Target, human lysosomal thioesterase PPT2: SYKPVIVVHGLFDSSYSFRHLLEYINETHPGTVVTVLDLFDGRESLRPLWEQVQGFREAVVPIMAKAPQGVHLICYSQGGLVCRALLSVMDDHNVDSFISLSSPQMGQYGDTDYLKWLFPTSMRSNLYRICYSPWGQEFSICNYWHDPHHDDLYLNASSFLALINGERDHPNATVWRKNFLRVGHLVLIGGPDDGVITPWQSSFFGFYDANETVLEMEEQLVYLRDSFGLKTLLARGAIVRCPMAGISHTAWHSNRTLYETCIEPWLS

Starting antibody Fv: VH: QVQLVQSGAEVKKPGSSVKVSCKASGGTFTDYAISWVRQAPGQGLEYLGYIIPIFGLANYNEKFKGRVTITADKSTSTAYMELSSLRSEDTAVYYCARDLGYDFWSGYFDYWGQGTMVTVSS VL: DVVMTQSPLSLPVTLGQPASISCRSSQSLVYRDGNTYLYWFQQRPGQSPRRLIYKVSNRDSGVPDRFSGSGSGTDFTLKISRVEAEDVGVYYCMQGTHKPYTFGQGTKLEIK

Structure prediction before any mutation:
């Protein structure tokens, strides 16, 4: 029998968005128990990410307890950050495959579809004025906003991303790294035509330097210092990179070729 | 230079609602939060909540038990505060203020509106 | 809610003399970014509040240099080195570190 699969959705999202993914899993892995967590959907996805992590932790504990041989996580967009933090704070998780589906793992520096709908002109150069404040950090978008031109503000103000990345000192950083390293595989999925994740290489732990030149994962300080275990996982052969062109942000969970290529092989 | 201009004074009966407007000019409306503070006659200042117009989201002081609603209209650069189920103790001057938290040198409440007197009497 | 306690609540002062207002918070106001979000406001009779001091000790533009702020952690002070007639009004401290933002009770400054 196959390990249970837990699915975590993204910003302004809900469990319904994953109906096609559920169909694909049922076809290729019949009998697999798939749980799409119905928490923090819609506008509730704007609540602080640490609140979301706590809520999802409570939901996954009984699922993991029923599956002592392990579970898989499929985590979409903002949900991938929730899942990574979850794996860091749980010393007893039994996750084999952590599948990160177009998630802004190193942060976001671009106008989301939500922001574009609200404003015809780009807001990315100005959003730091809102996000890097105590009241801005009460909203999830700001928890992973990463302005490469105001890195000092990011490092001082981020209540979430800078902490889980080990970019700012935290007393739990060593324990978080140990817990995250318990994962069997880290499957990174994303692509250049996503249209929302900016830079799209954030889904692979790449990000902009101060000149907006993308530095890949292996060039990032958090990788080089092995702050939360990326270098260890790569050396262990546990990181799988599965880029795919031609897929927009809302289509990652409804593309059969993507599923068959990037997701299906990791659902043992 | 930011200016905040509020709507005029209102007289209301207990149990009704009031909606106060706050029109901002002289800046980019989406770069800051608009906060609401009230002051009962002869009393101190009391924080009600804020809205971040770029996200369309508000946070409220829990004391008001869901009676306050703060919204923003980006097209007119106007924030609104609505207080429902009015009581006589809600009689106060209601102020809007700019809350620019990212500026380490001049963050919260750097510009205030002129105030809107709301009188609740039977 | 973080309680902000001002003392004194009433402060009669002779013109030209110094004045000092204390503000104490029930919790540390140091945020994890290293900033202390403690503010001072002046409200002259019949007017809207006016910010005087931001983040403990920084004077706003147009605020006379006779006003100064100091303090750390939970204890803060606003000082007026030489009180002038125009300084009459109510002074409030406010914290912006913890939600909801809270104000002190106010200190009414009067000329003897």
């Amino acid at each position: 029998s196959y390990k249970p699969v837990i699915v975590v959705h993204g910003l302004f999202d809900s469990s319904y968005s994953f109906r096609h993914l559920l169909e694909y899993i049922n076809e290729t892995h019949p009998g697999t128990v798939v749980t799409v967590l119905d928490l923090f959907d819609g506008r509730e996805s704007l609540r602080p990410l640490w609140e979301q992590v706590q809520g999802f932790r409570e939901a996954v504990v009984p699922i993991m307890a029923k599956a002592p041989q392990g579970v898989h996580l499929i985590c979409y967009s903002q949900g991938g950050l929730v899942c990574r933090a979850l794996l860091s704070v749980m010393d007893d998780h039994n996750v084999d495959s952590f599948i990160s589906l177009s998630s802004p793992q190193m942060g976001q520096y671009g106008d989301t579809d939500y922001l574009k709908w609200l404003f015809p002109t780009s807001m990315r150069s100005n959003l730091y004025r809102i996000c890097y404040s105590p009241w801005g950090q009460e909203f999830s978008i700001c928890n992973y906003w990463h302005d490469p031109h105001h890195d000092d503000l990011y490092l001082n103000a981020s209540s979430f991303l800078a902490l889980i990345n080990g970019e700012r000192d935290h007393p739990n950083a060593t324990v978080w790294r140990k817990n995250f390293l318990r994962v069997g595989h880290l499957v990174l999925i994303g692509g250049p035509d996503d249209g929302v994740i900016t830079p799209w290489q954030s889904s692979f732990f790449g990000f902009y330097d101060a000149n907006e030149t993308v530095l890949e994962m292996e060039e990032q300080l958090v990788y080089l210092r092995d702050s939360f275990g990326l270098k260890t996982l790569l050396a262990r052969g546990a990181i799988v990179r599965c880029p795919m062109a031609g897929i927009s942000h809302t289509a990652w969970h409804s593309n059969r070729t993507l599923y068959e290529t990037c997701i299906e092989p990791w659902l043992s | 230079q930011v200016q905040l201009v509020q709507s005029g004074a209102e007289v209301k009966k207990p149990g009704s609602s009031v909606k106060v407007s706050c029109k901002a000019s002289g800046g980019t409306f989406t770069d800051y939060a608009i906060s609401w503070v009230r002051q009962a006659p002869g009393q101190g200042l009391e924080y009600l909540g804020y809205i971040i117009p770029i996200f369309g989201l508000a946070n409220y002081n829990e004391k008001f038990k869901g009676r306050v609603t703060i919204t923003a209209d980006k097209s007119t650069s106007t924030a609104y505060m609505e207080l429902s189920s009015l009581r006589s103790e809600d009689t106060a001057v209601y102020y809007c203020a700019r809350d620019l938290g990212y500026d380490f040198w001049s963050g919260y409440f750097d510009y205030w509106g002129q105030g809107t007197m709301v009188t609740v009497s039977s | 809610d973080v309680v902000m306690t001002q003392s004194p609540l009433s402060l009669p002062v002779t013109l030209g003399q110094p004045a000092s207002i204390s503000c104490r918070s029930s919790q540390s106001l140091v945020y994890r970014d290293g900033n202390t979000y403690l503010y001072w406001f002046q409200q002259r009779p019949g007017q809207s509040p006016r910010r005087l001091i931001y983040k403990v000790s920084n004077r706003d533009s147009g605020v006379p240099d006779r006003f100064s702020g100091s303090g750390s952690g939970t204890d803060f002070t606003l000082k007026i080195s030489r009180v002038e007639a125009e300084d009459v009004g109510v002074y409030y401290c406010m914290q912006g570190t913890h939600k909801p933002y809270t104000f002190g009770q106010g200190t009414k400054l009067e000329i003897k």

The site on PPT2 included hydrophobic residues such as W117, F119, P134, W135 and F139, and charged ones such as R43, R47, E51, R129 and E138. Residues are numbered sequentially along each chain, not by an antibody scheme. All structures, and every verdict on whether a mutation helped, hurt or preserved binding, were computed rather than measured.

## Step 1: Two conservative exchanges

The first variant carried heavy Y102→F + light K99→R. The starting antibody could not be placed reliably on PPT2, so neither original residue had assignable contacts. The variant was predicted to bind about as poorly as the start, which remained the running best. Its placement was equally uncertain.

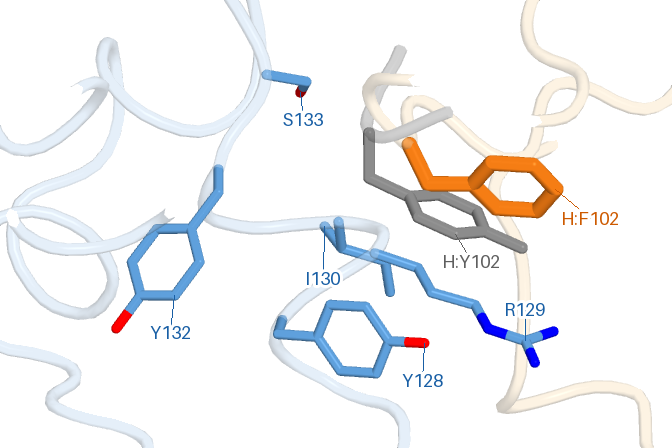
Heavy Y102→F is shown with the old side chain in gray, the new one in orange, and target residues including R129, I130 and Y132 in blue. In every panel, a dashed line is a polar contact in that particular model; the text follows the consensus of the predictions, so the two can differ.

## Step 2: CDR-H1, H2 and L3

Heavy T30→S + heavy L57→T + light K99→W again changed residues with unknown partners. With these in place, predicted binding was as poor as for the running best. No dependable binding mode emerged, and they were dropped.

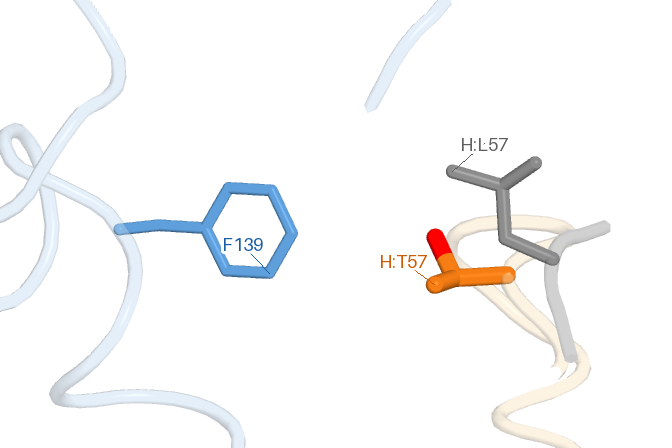
Heavy L57→T appears beside target F139, with the old binder laid onto the new pose.

## Step 3: The three heavy-chain loops

Next came heavy T30→S + heavy G56→D + heavy Y108→S, still without known contacts. The set likely made the antibody neither tighter nor looser. The complex stayed ill defined, and the start was retained.

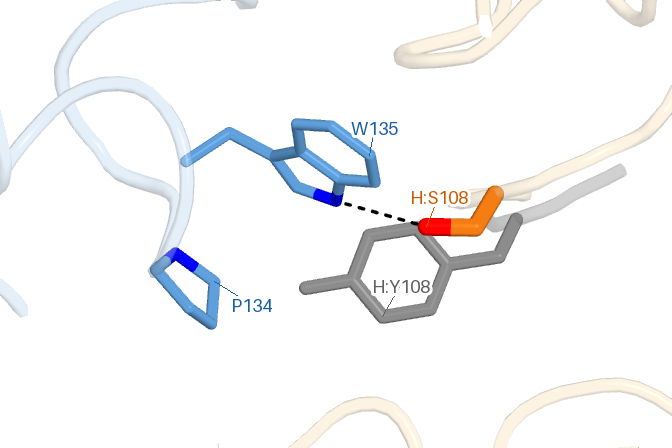
Heavy Y108→S is shown with target P134 and W135.

## Step 4: Ring-shaped side chains

Heavy Y50→W + heavy L100→P + heavy Y102→F altered CDR-H2 and H3, where the old residues had no established partners. This variant was expected to bind more avidly than the running best, and replaced it.

A defined complex now appeared. Heavy W50 lay against target F139, heavy P100 against target W135, and heavy F102 among target F119, M123, L127 and I130. Burying these hydrophobic surfaces plausibly anchored the loops, although no single mutation could be credited.

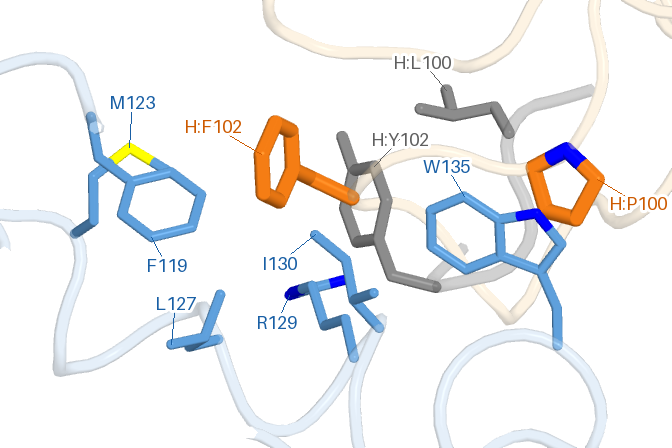
Heavy Y102→F + heavy L100→P appear with target F119, M123, I130 and W135, with the old binder laid onto the new pose.

## Step 5: A lysine in CDR-H2

Heavy N59→K replaced an asparagine that only grazed target E138. With lysine in place, modelled binding was weaker than for the running best, and the mutation was set aside. Although lysine can pair with glutamate, the antibody lost its reliable placement, leaving no contacts to explain why.

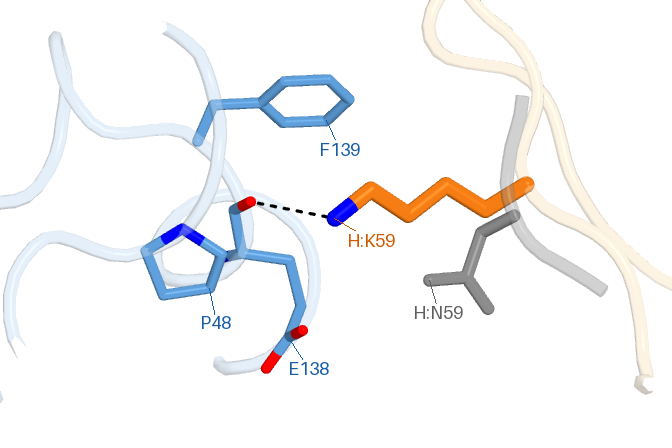
Heavy N59→K is shown with target P48, E138 and F139.

## Step 6: Basic and aromatic exchanges

This step combined heavy N59→K + heavy W105→Y + light K99→R. Heavy N59 had brushed target E138, heavy W105 had brushed target R129, and light K99 had formed a salt bridge with target E138. The combination likely made a looser binder than the running best and was discarded. No trustworthy complex formed, possibly because of heavy K59, which had produced that result alone.

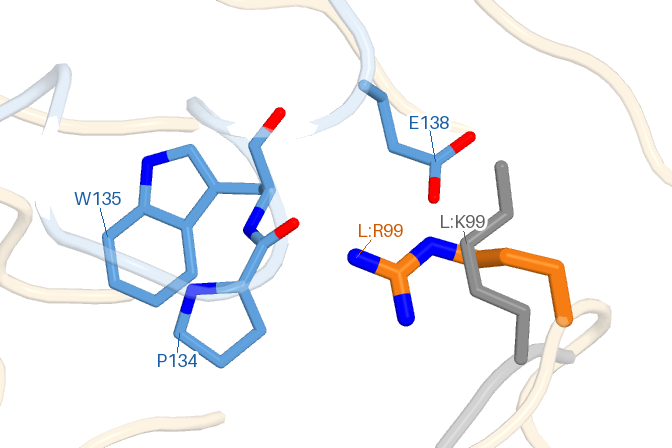
Light K99→R is shown with target P134, W135 and E138.

## Step 7: Neighbors in CDR-H3

Heavy F104→D + heavy W105→Y replaced a phenylalanine resting on target R129 and a tryptophan just reaching it. The variant was predicted to bind less avidly than the running best and was not kept. Its placement was uncertain; losing aromatic surface at both positions may have unsettled the loop.

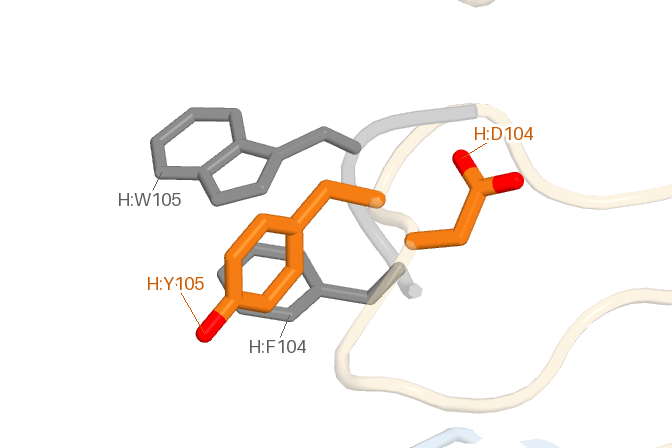
Heavy F104→D + heavy W105→Y appear with the old binder laid onto the new pose and no target residue near enough to draw.

## Step 8: Proline to isoleucine

Heavy P100→I changed the residue lying against target W135. With isoleucine there, computed binding was about the same as for the running best, so proline stayed. Isoleucine also met target W135, while heavy F102 lost contact with target I130. Either nonpolar side chain apparently suited the tryptophan ring.

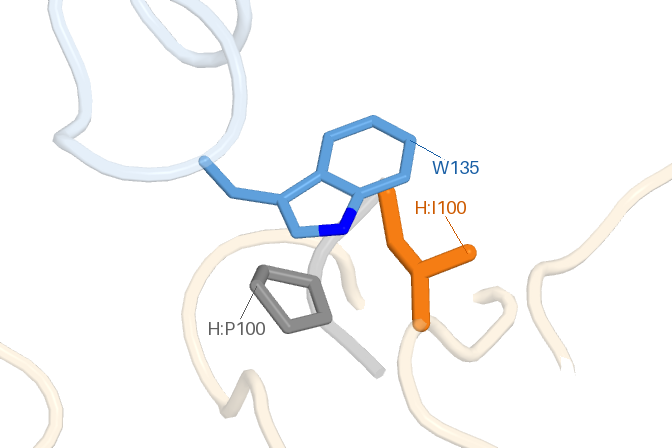
Heavy P100→I is shown beside target W135.

## Step 9: CDR-H3 and L3

In heavy D103→S + heavy F104→D + light K99→R, both old heavy residues had touched target R129, the aspartate only faintly, and the lysine had paired with target E138. The set likely made a far tighter binder, and became the running best.

Light R99 kept the salt bridge, heavy S103 grazed target T121 and I130, and heavy D104 had no stable partner. Elsewhere, light D33 gained contact with target Y132. These modest changes did not explain so large a gain. Two of the mutations had appeared in rejected variants, suggesting that the serine or the combination mattered.

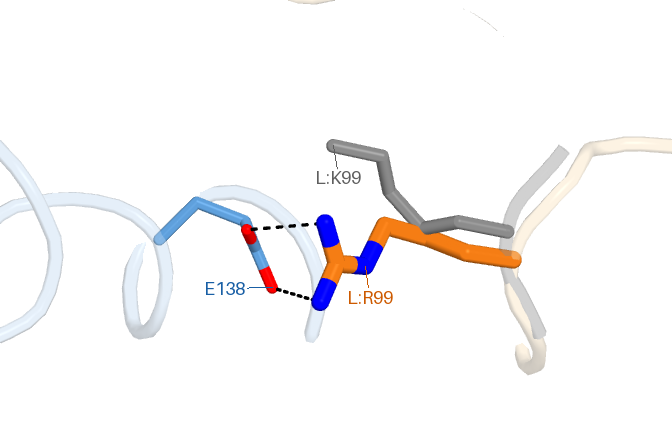
Light K99→R is shown beside target E138.

## Step 10: Methionine and tyrosine

Heavy I54→M + heavy W105→Y changed two marginal contacts, the isoleucine's with target W117 and L118 and the tryptophan's with target R129 and I130. The variant was expected to bind about as well as the running best, which was retained.

Heavy M54 met target W117 and made a backbone hydrogen bond to target R43. Heavy Y105 hydrogen-bonded to the backbone of target R129 and I130. However, heavy K74 came near the like-charged target R43. That repulsion, or the cost of stripping water from polar groups, may have offset the added bonds.

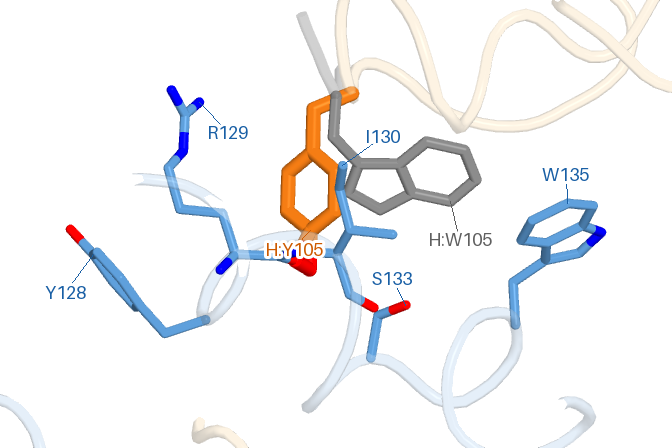
Heavy W105→Y is shown with target R129, I130, S133 and W135.

## Step 11: Isoleucine and tyrosine

Heavy L57→I + heavy W105→Y replaced a leucine nestled against target L46, R47 and F139, along with the same lightly engaged tryptophan. With both in place, predicted binding was far weaker than for the running best, and the pair was rejected. No reliable complex remained. Since the tyrosine had been tolerated in step 10, suspicion fell on isoleucine, whose branch near the backbone may have fitted poorly.

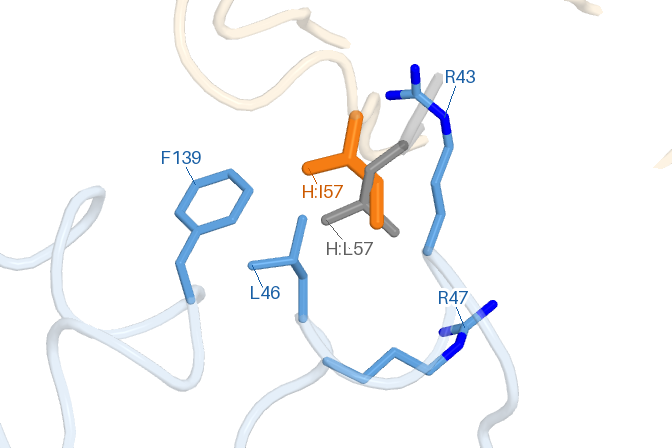
Heavy L57→I is shown with target R43, L46, R47 and F139.

## Step 12: Redistributing charge

Heavy N59→K + heavy D99→G + heavy S106→E changed the asparagine skimming target E138 and two residues without persistent target contacts. Together they likely made a much tighter binder, which became the running best.

Heavy K59 formed salt bridges with target E51 and E138, while heavy G99 and E106 had no steady partners. Heavy I54 gained a backbone hydrogen bond to target R43, and heavy P100 replaced heavy Y108 against target W135. Because the same lysine had been unfavorable in step 5, its value probably depended on the accompanying mutations or those from step 9.

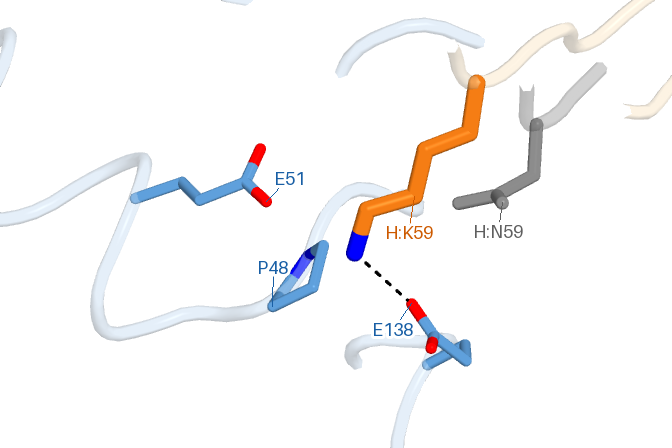
Heavy N59→K is shown with target P48, E51 and E138.

## Step 13: CDR-H2 and L3

The next set was heavy L57→E + light G96→W + light R99→Y. The leucine had contacted target E44, R47 and F139, and the glycine had grazed target P134. The arginine had bonded to target E138 and the backbone of target P134. The variant was predicted to bind less avidly than the running best and was dropped.

Light W96 covered target P134 and W135, and heavy E57 touched target L46 and F139, but light Y99 found no stable partner. Backbone hydrogen bonds to target R43 and R47 also vanished. The lost polar interactions probably outweighed the new packing.

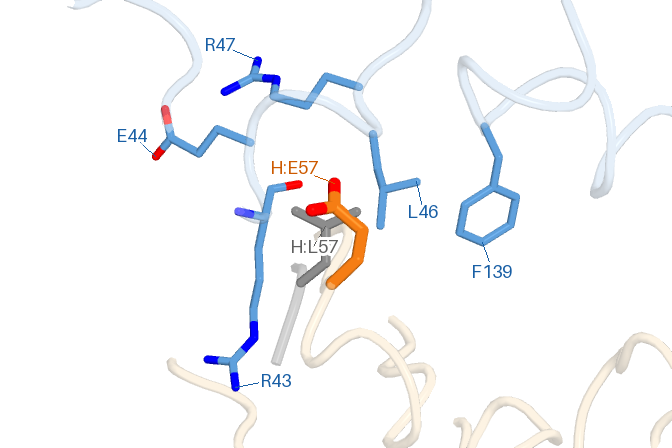
Heavy L57→E is shown with target E44, L46, R47 and F139.

## Step 14: A serine in CDR-L1

Light Y31→S removed a ring resting on target S133 and P134. With serine in place, modelled binding roughly matched the running best, so tyrosine stayed. Serine still touched target P134. Light R32 gained hydrogen bonds to target N156 while heavy K59 lost its bridge to target E51, changes that may have balanced.

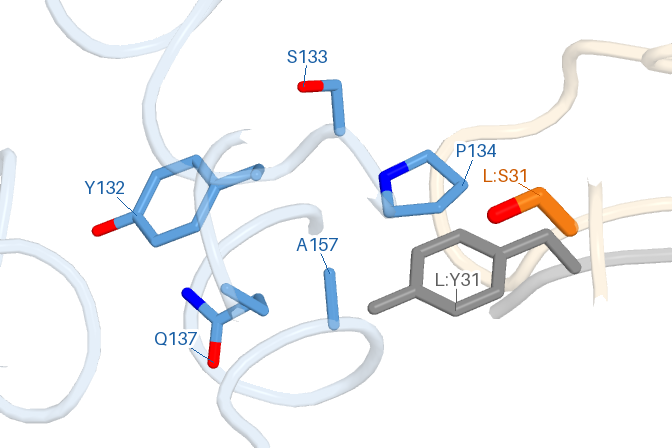
Light Y31→S is shown with target Y132, S133 and P134.

## What PPT2 asked of a binder

The overall best design came from step 12: VH: QVQLVQSGAEVKKPGSSVKVSCKASGGTFTDYAISWVRQAPGQGLEYLGWIIPIFGLAKYNEKFKGRVTITADKSTSTAYMELSSLRSEDTAVYYCARGPGFSDWEGYFDYWGQGTMVTVSS VL: DVVMTQSPLSLPVTLGQPASISCRSSQSLVYRDGNTYLYWFQQRPGQSPRRLIYKVSNRDSGVPDRFSGSGSGTDFTLKISRVEAEDVGVYYCMQGTHRPYTFGQGTKLEIK

It carried heavy Y50→W + N59→K + D99→G + L100→P + Y102→F + D103→S + F104→D + S106→E, together with light K99→R. It was confidently placed and predicted to bind far better than the start.

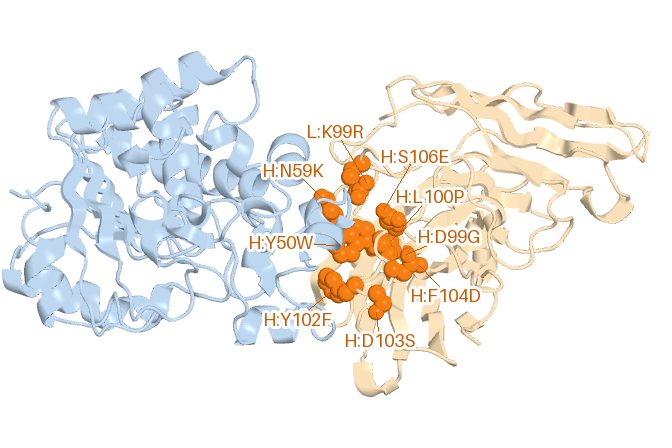
The final complex shows the target in pale blue, the binder in pale orange, and side chains that differ from the start as orange spheres.

The predictions favored a hydrophobic center. Heavy W50, I52, F55 and L57 gathered around target F139, heavy F102 met target F119, and proline or isoleucine at heavy 100 covered target W135. Heavy W105 supplied a ring against target R129 and I130.

Around that center they favored basic side chains at heavy 59 and light 99 facing target E138, and backbone hydrogen bonds from heavy I54 and A58 to target R43 and R47. Light Y37 lay on target P134 and light R32 reached target N156, while light 31 accepted serine as well as tyrosine.

They disfavored introducing heavy K59 without the other changes of steps 9 and 12. They also disfavored the combinations that replaced heavy L57 or removed the charge at light 99 from an established interface, although those mutations were never tested alone.